# Nanobody mutations against a T5 Orf172 domain protein

The target is the Bacteriophage T5 Orf172 DNA-binding domain-containing protein.

Target sequence: MIKVPETSELADFNIADYSTPPLEKYTDRRGYLYIVFDSAFPDYIKVGRTSDCKKRLIGYNSDRPYPTVKMLFISEMFEDVNEMERRVLSYMYDNTPPTTLSKEWFEIQHKDKLIEIIEKAEREYSSQKDEE

Starting nanobody, numbered sequentially along the chain: EVQLVESGGGLVQPGGSLRLSCAASGFPIDTYDMAWFRQAPGKEREFVAESTFTGITNYGASVVGRFTMSRDDSKNTVYLQMNSLRAEDTAVYYCAAKRVRALSTTYEYWGQGTLVTVSS

A model of the two together, with the target as the first chain:
């Protein structure tokens, strides 16, 4: 029987004691928007964001008997991927509302529209990048 | 600016080996599918090898078992190890990259190529 560590051993690490500056001062929001398909849920696709697509894909496939998740689309790197995700999801929600309570999941028939919207965000972002 | 720069080409005897490198700049290859193509004089460009962004490799029938493609995302570089070279492997070898996109098989970025000559 594998012994589970006591809660006090895990609780000795206090994240507040290893403080980082407030998020707005260290916001490295660079990253990619991506679309994943999970064959366990073949009628749906999911939008997400990450700074590391390979690590994120490994995470999706962890604790599964088979790697059922693959990436269908990966964007260019955005300097503020959180803002880009917000814009893309807002547009998708207004035009192709999600079919679940999760706002990040869409029916697979909307894959091409989601790609188009992300590509539009890429073009608009590139036009604005010269101002920095 | 996006660039792919191949190196490592040259003259080699039949049965010999060469290792090609392709250094990418202006984009991180870790989110791209990478490939090698070749073109012999007067012939159409031929698929040689592909490494998906997850590291799965695919090979053209004429090179399978002899060539090995690899990628090193930390160095932004891909490689083609060519063993048991034959005269018909003589060509300009091109590195190419495409974004991960479900319906696209079109490579968007191309290097200028490196010449491999297999001759006695």
């Amino acid at each position: 029987m594998i012994k589970v560590p006591e809660t006090s051993e895990l609780a000795d690490f206090n994240i507040a004691d290893y403080s980082t500056p407030p998020l707005e001062k260290y916001t490295d929001r660079r990253g990619y928007l991506y679309i994943v398909f999970d064959s366990a849920f073949p009628d749906y696709i999911k939008v997400g964001r990450t700074s590391d697509c390979k690590k994120r894909l490994i995470g999706y496939n962890s604790d599964r008997p088979y790697p059922t998740v693959k990436m269908l689309f990966i964007s260019e790197m955005f300097e503020d991927v959180n803002e880009m995700e917000r814009r893309v999801l807002s547009y998708m929600y207004d035009n192709t509302p999600p079919t679940t309570l999760s706002k990040e999941w869409f029916e697979i028939q909307h894959k091409d529209k989601l790609i188009e919207i992300i590509e539009k965000a890429e073009r608009e972002y590139s036009s604005q990048k010269d101002e920095e | 600016e996006v660039q792919l720069v191949e190196s490592g080409g040259g003259l080699v005897q039949p049965g010999g080996s060469l290792r090609l490198s392709c250094a990418a700049s202006g984009f991180p290859i870790d989110t791209y599918d990478m490939a090698w193509f070749r073109q012999a004089p007067g012939k159409e460009r031929e698929f040689v090898a592909e490494s998906t962004f997850t590291g799965i490799t695919n090979y053209g029938a004429s090179v399978v078992g002899r060539f090995t493609m690899s990628r090193d995302d930390s160095k932004n570089t891909v490689y083609l190890q060519m063993n048991s070279l034959r005269a018909e492997d003589t060509a300009v070898y091109y590195c190419a990259a495409k974004r991960v996109r479900a319906l696209s098989t079109t490579y968007e970025y191309w290097g200028q190529g490196t010449l491999v000559t297999v001759s006695s």

Every structure and outcome here comes from a computational prediction, and no binding was measured.

## Design 1

What happens when the binder's CDR1 takes the mutation T31S?

Predicted binding is weaker than for the starting design, which remains the running best. Serine keeps the hydroxyl of threonine and drops its methyl group. The model cannot place either nanobody reliably on the target, so no particular contact can be blamed.

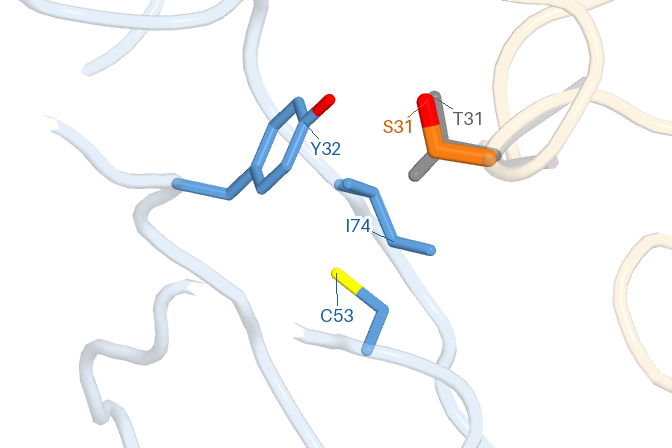
T31S with target Y32, C53 and I74; in the close-ups the old side chain is gray, the new one orange and the target's residues blue. Throughout, dashed lines are the polar contacts of just the one model drawn; the discussion ignores those that don't recur across predictions.

## Design 2

How does the binder fare with R101Q in CDR3?

The mutation is predicted to be deleterious and is dropped. Glutamine is polar but lacks the positive charge of arginine. With the docking uncertain before and after, the structures cannot show whether that charge is the reason.

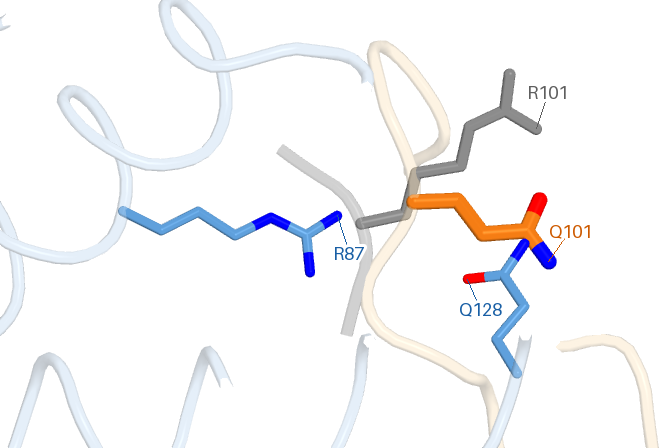
R101Q with target R87 and Q128, the old binder laid onto the new pose.

## Design 3

What is the combined effect of F53S in the binder's CDR2 and V100M in its CDR3?

The pair is expected to hurt, so the start is still the running best. An aromatic ring gives way to a small polar group, and a branched side chain to a longer, flexible one. There is again no dependable pose to explain the result.

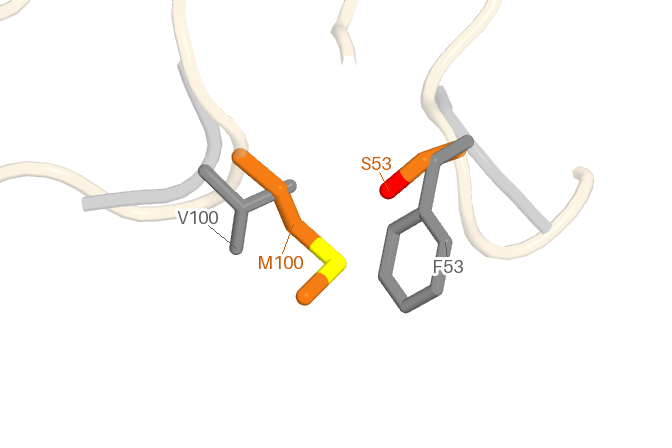
F53S and V100M, the old binder laid onto the new pose, with no target residue close enough to draw.

## Design 4

What does A102T do in the binder's CDR3?

Predicted affinity is lower, and the alanine stays. Threonine adds both bulk and a hydroxyl, but the binding mode remains unresolved and offers no explanation.

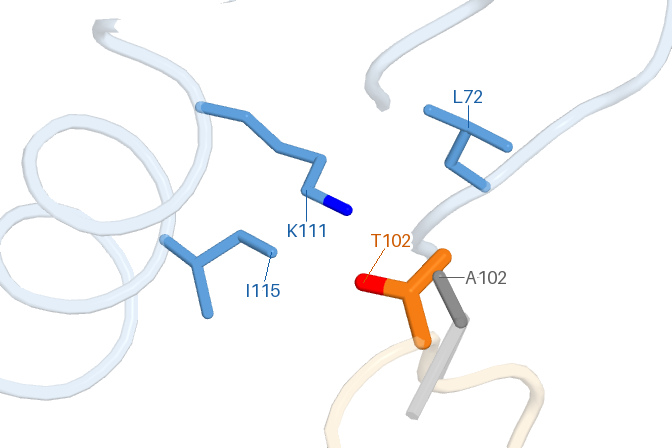
A102T with target L72, K111 and I115.

## Design 5

How do D30S in the binder's CDR1 and T52D in its CDR2 change the prediction?

Predicted binding is much stronger, and this design becomes the running best. The nanobody now settles into a defined pose, although neither S30 nor D52 keeps a steady contact with the target.

Other residues form the interface. Binder T31 rests against target Y32 and I74, and binder F53 against target C53, L57, M71 and I74. Binder A102 makes a backbone hydrogen bond with target L72. The mutations move a negative charge from CDR1 to CDR2 and may act indirectly, perhaps by shaping the loops that hold T31 and F53. Their separate contributions are unknown.

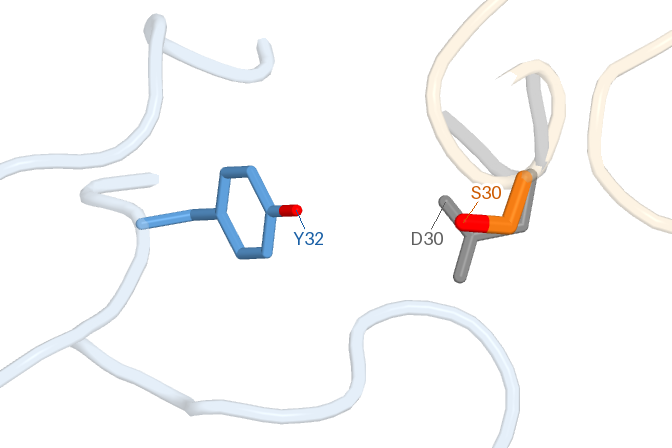
D30S with target Y32.

## Design 6

What follows from D33Y in the binder's CDR1 together with A102V in its CDR3?

Together they are predicted to be deleterious, leaving design 5 as the running best. Binder position 33 has no steady target contact as either aspartate or tyrosine. V102 packs against target L72 and shares a backbone hydrogen bond with it, just as alanine does, and binder F53 gains a contact with target K54. These contacts do not account for the decline.

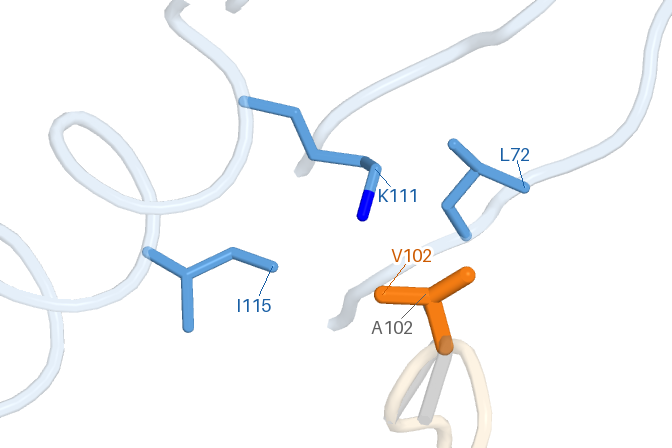
A102V with target L72, K111 and I115.

## Design 7

What happens when the binder carries both T31A and F53W?

Predicted affinity is far lower, and neither mutation is kept. Binder A31 still touches target Y32 but no longer reaches I74. W53 retains the phenylalanine's contacts with target C53, L57, M71 and I74 and adds K54, while binder R99 gains a salt bridge to target E122.

New contacts therefore do not guarantee a better design. The lost packing at I74 could be costly, or the larger ring could fit poorly, and this pair cannot distinguish the two.

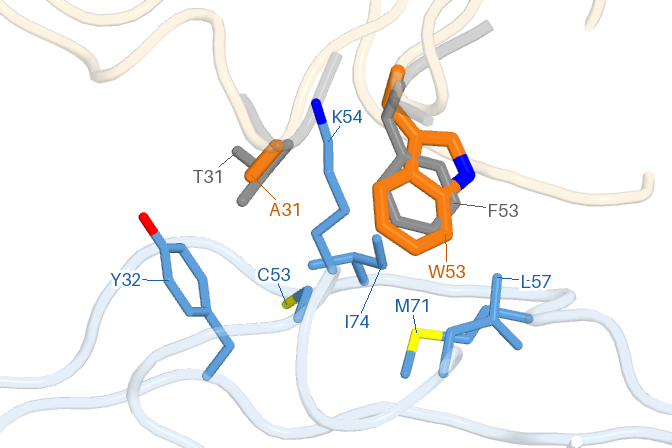
T31A and F53W with target Y32, C53, K54, L57, M71 and I74.

## Design 8

How does the binder respond to L103G and T106E, both in CDR3?

This pair is expected to help, and it is carried forward in the new running best. Binder L103 only grazes target K111, so glycine gives up little. Position 106 has no steady target contact before or after.

The interface shifts nearby. Binder R99 gains a hydrogen bond to the backbone of target I74 and a salt bridge to target E122, while binder R101 loses its own bridge to E122. A more flexible backbone or the new charge may let CDR3 settle differently, but neither mutation can be credited alone.

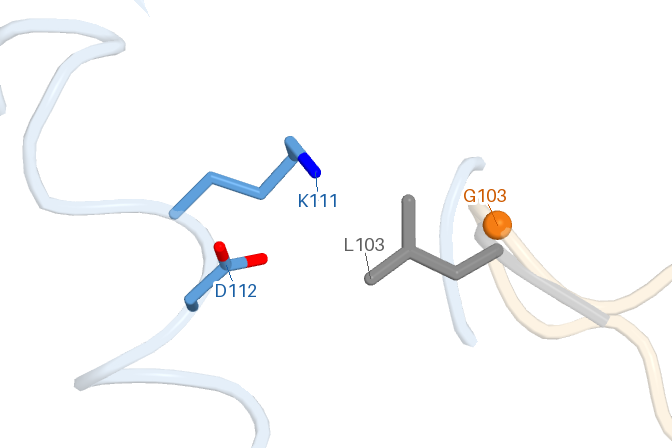
L103G with target K111 and D112.

## Design 9

What is the effect of F53P in the binder's CDR2?

Predicted binding is much weaker, so design 8 remains the running best. There, the phenylalanine lies against target C53, M71 and I74, whereas with proline the model no longer finds a reliable pose. Proline has a much shorter reach and constrains the backbone, so it probably leaves this hydrophobic patch uncovered and may also distort the loop.

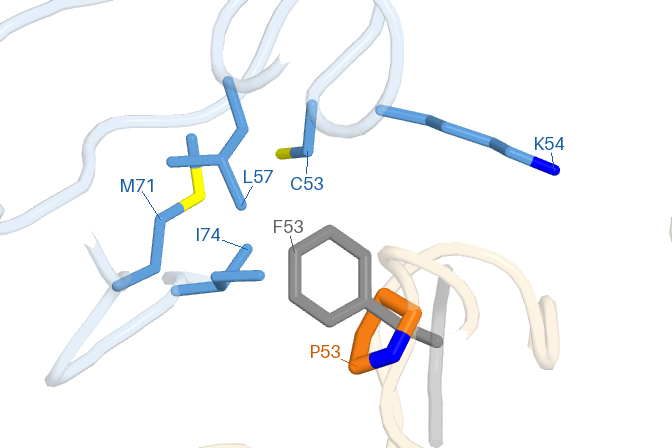
F53P with target C53, K54, L57, M71 and I74.

## Design 10

What does V100Q do in the binder's CDR3?

It is predicted to be strongly deleterious and is discarded. Binder V100 packs against target F73 and I74 and forms a backbone hydrogen bond with I74. With glutamine, the placement of the whole nanobody becomes uncertain. Valine is compact, nonpolar and suited to an extended backbone, and a longer, polar side chain is probably a poor match for this hydrophobic strand.

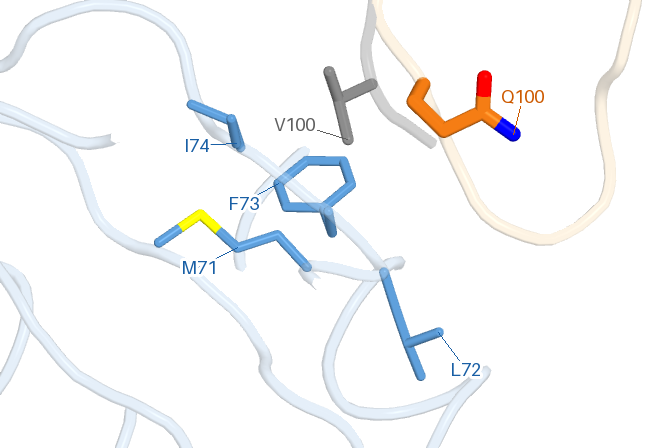
V100Q with target M71, L72, F73 and I74, the variant laid onto the earlier design's pose.

## Design 11

How does F53I in the binder's CDR2 compare with the running best?

Predicted affinity is lower, and the phenylalanine is retained. Isoleucine keeps the contact with target C53 and picks up L57, but loses M71 and I74. Next door, binder T54 trades its backbone hydrogen bond to target K54 for packing against L57.

The pose survives, yet hydrophobicity alone seems insufficient. The ring probably matters because it spans from the target's helix at C53 to its strand at M71 and I74.

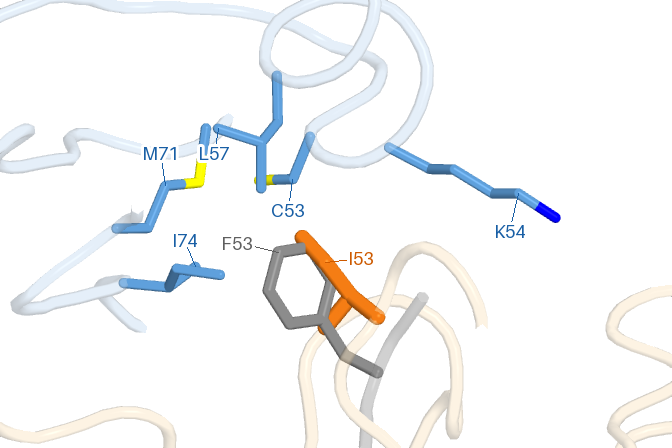
F53I with target C53, K54, L57, M71 and I74.

## Design 12

What comes of combining T54E in the binder's CDR2 with V100Y in its CDR3?

The combination is expected to hurt badly, and the running best is unchanged. Binder T54 supplies the backbone hydrogen bond to target K54, and V100 sits against target F73 and I74. The variant has no trustworthy pose, so there is no evidence that the glutamate pairs with the lysine. Tyrosine may be too bulky for the valine's place, though either mutation could be responsible.

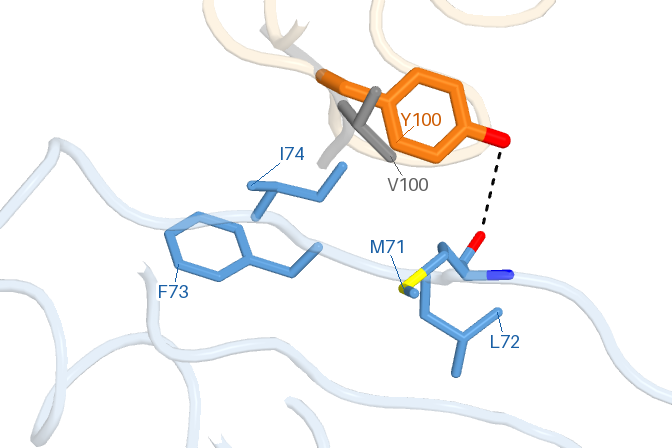
V100Y with target M71, L72, F73 and I74.

## Design 13

What happens with the neighboring mutations V100I and R101Y in the binder's CDR3?

Predicted binding is far weaker, and both are set aside. In the running best, both binder residues pack against target F73, with V100 also bonded to the backbone of target I74 and R101 forming a salt bridge with target E119. The variant cannot be docked with confidence. Tyrosine cannot make that salt bridge, and even the extra carbon of isoleucine might crowd the strand, but the two effects are not separated.

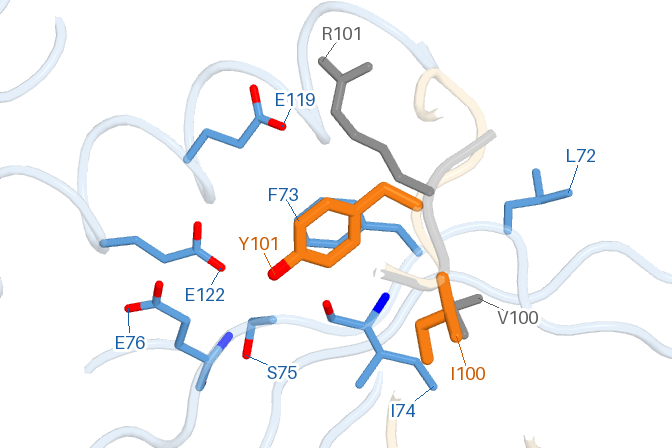
V100I and R101Y with target F73, I74, E119 and E122, the variant laid onto the earlier design's pose.

## Design 14

What does A102V do on its own in the binder's CDR3?

The mutation is predicted to be beneficial, making this the running best. Like alanine, valine packs against target L72 and makes a backbone hydrogen bond with it. Since the partners are unchanged, the gain may come from fuller nonpolar packing or from valine's preference for a strand conformation.

This suggests that D33Y was the liability in design 6, although that design also lacked L103G and T106E. The similarly shaped threonine of design 4 is no clean comparison, because it is polar and sits in a binder with no settled pose.

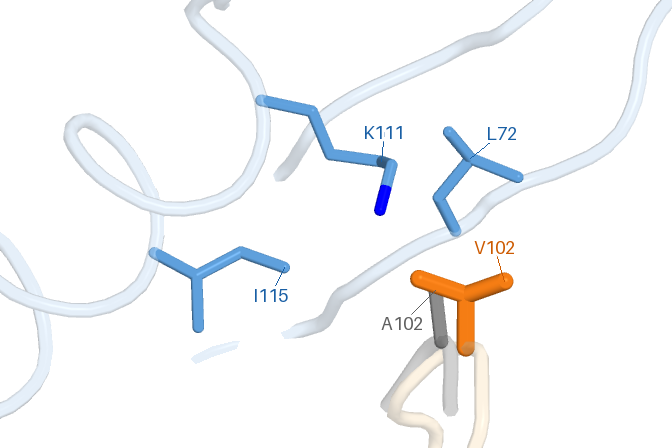
A102V with target L72, K111 and I115.

## Design 15

How does V100M alone affect the binder's CDR3?

Predicted affinity drops sharply, so design 14 stays the running best. Binder V100 packs against target M71, F73 and I74. Methionine keeps the I74 contact and its backbone hydrogen bond, but loses M71 and F73. Because methionine is also nonpolar, this result and that of V100Q suggest that the site needs valine's short, branched shape as well as its hydrophobicity.

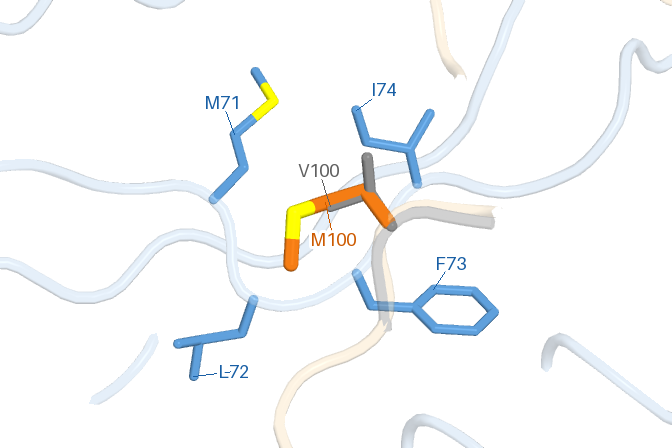
V100M with target M71, L72, F73 and I74.

## Design 16

What is the result of R99K and R101V together in the binder's CDR3?

They are expected to hurt and are not adopted. Binder K99 preserves the arginine's packing against target F73, its hydrogen bond to the I74 backbone and its salt bridge to E122, and it adds a bridge to target E76. Binder V101 still touches F73 but cannot pair with target E119. That lost salt bridge is the likelier cause, though neither mutation is tested alone.

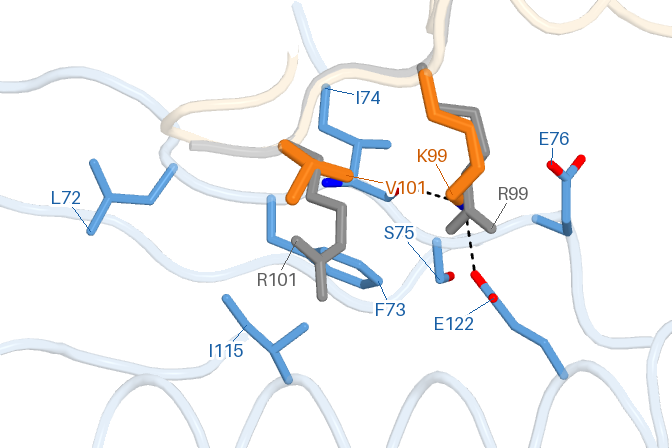
R99K and R101V with target F73, I74, E76 and E122.

## What the predictions favor

The best design overall is design 14, carrying D30S, T52D, A102V, L103G and T106E. Its interface is modelled with confidence, and its predicted binding is far stronger than that of the start.

Final sequence: EVQLVESGGGLVQPGGSLRLSCAASGFPISTYDMAWFRQAPGKEREFVAESDFTGITNYGASVVGRFTMSRDDSKNTVYLQMNSLRAEDTAVYYCAAKRVRVGSTEYEYWGQGTLVTVSS

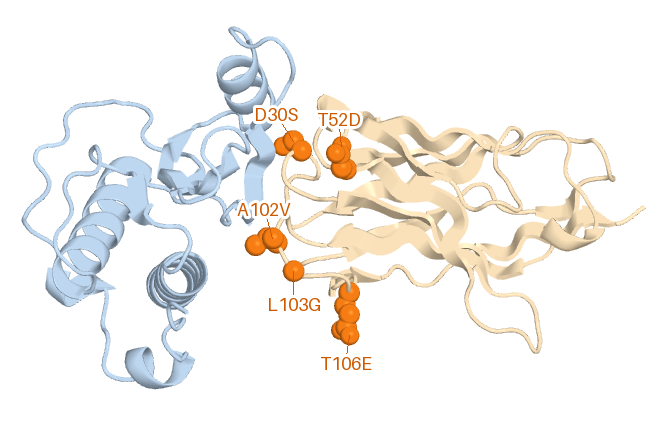
The final complex, with the target in pale blue, the binder in pale orange and the side chains that differ from the start as orange spheres.

The predictions favor a CDR3 that runs along the target's strand from M71 to I74, with backbone hydrogen bonds from binder 100 to target I74 and from binder 102 to target L72. Valine is preferred at both positions. Beside them, binder 99 and 101 appear to need long, positively charged side chains that lie against target F73 and reach E122 and E119, respectively.

In the other loops, the favored residues are phenylalanine at binder 53, covering target C53, L57, M71 and I74, and threonine at binder 31, against target Y32 and I74. Binder T54 adds a backbone hydrogen bond to target K54. The binder pairs S30 with D52 and G103 with E106 are worth keeping, although their predicted benefit seems indirect.

The clearest things to avoid are glutamine or methionine at binder 100 and proline or isoleucine at binder 53. Removing the charge at binder 101 also looks unfavorable, though that evidence comes only from paired mutations or uncertain poses.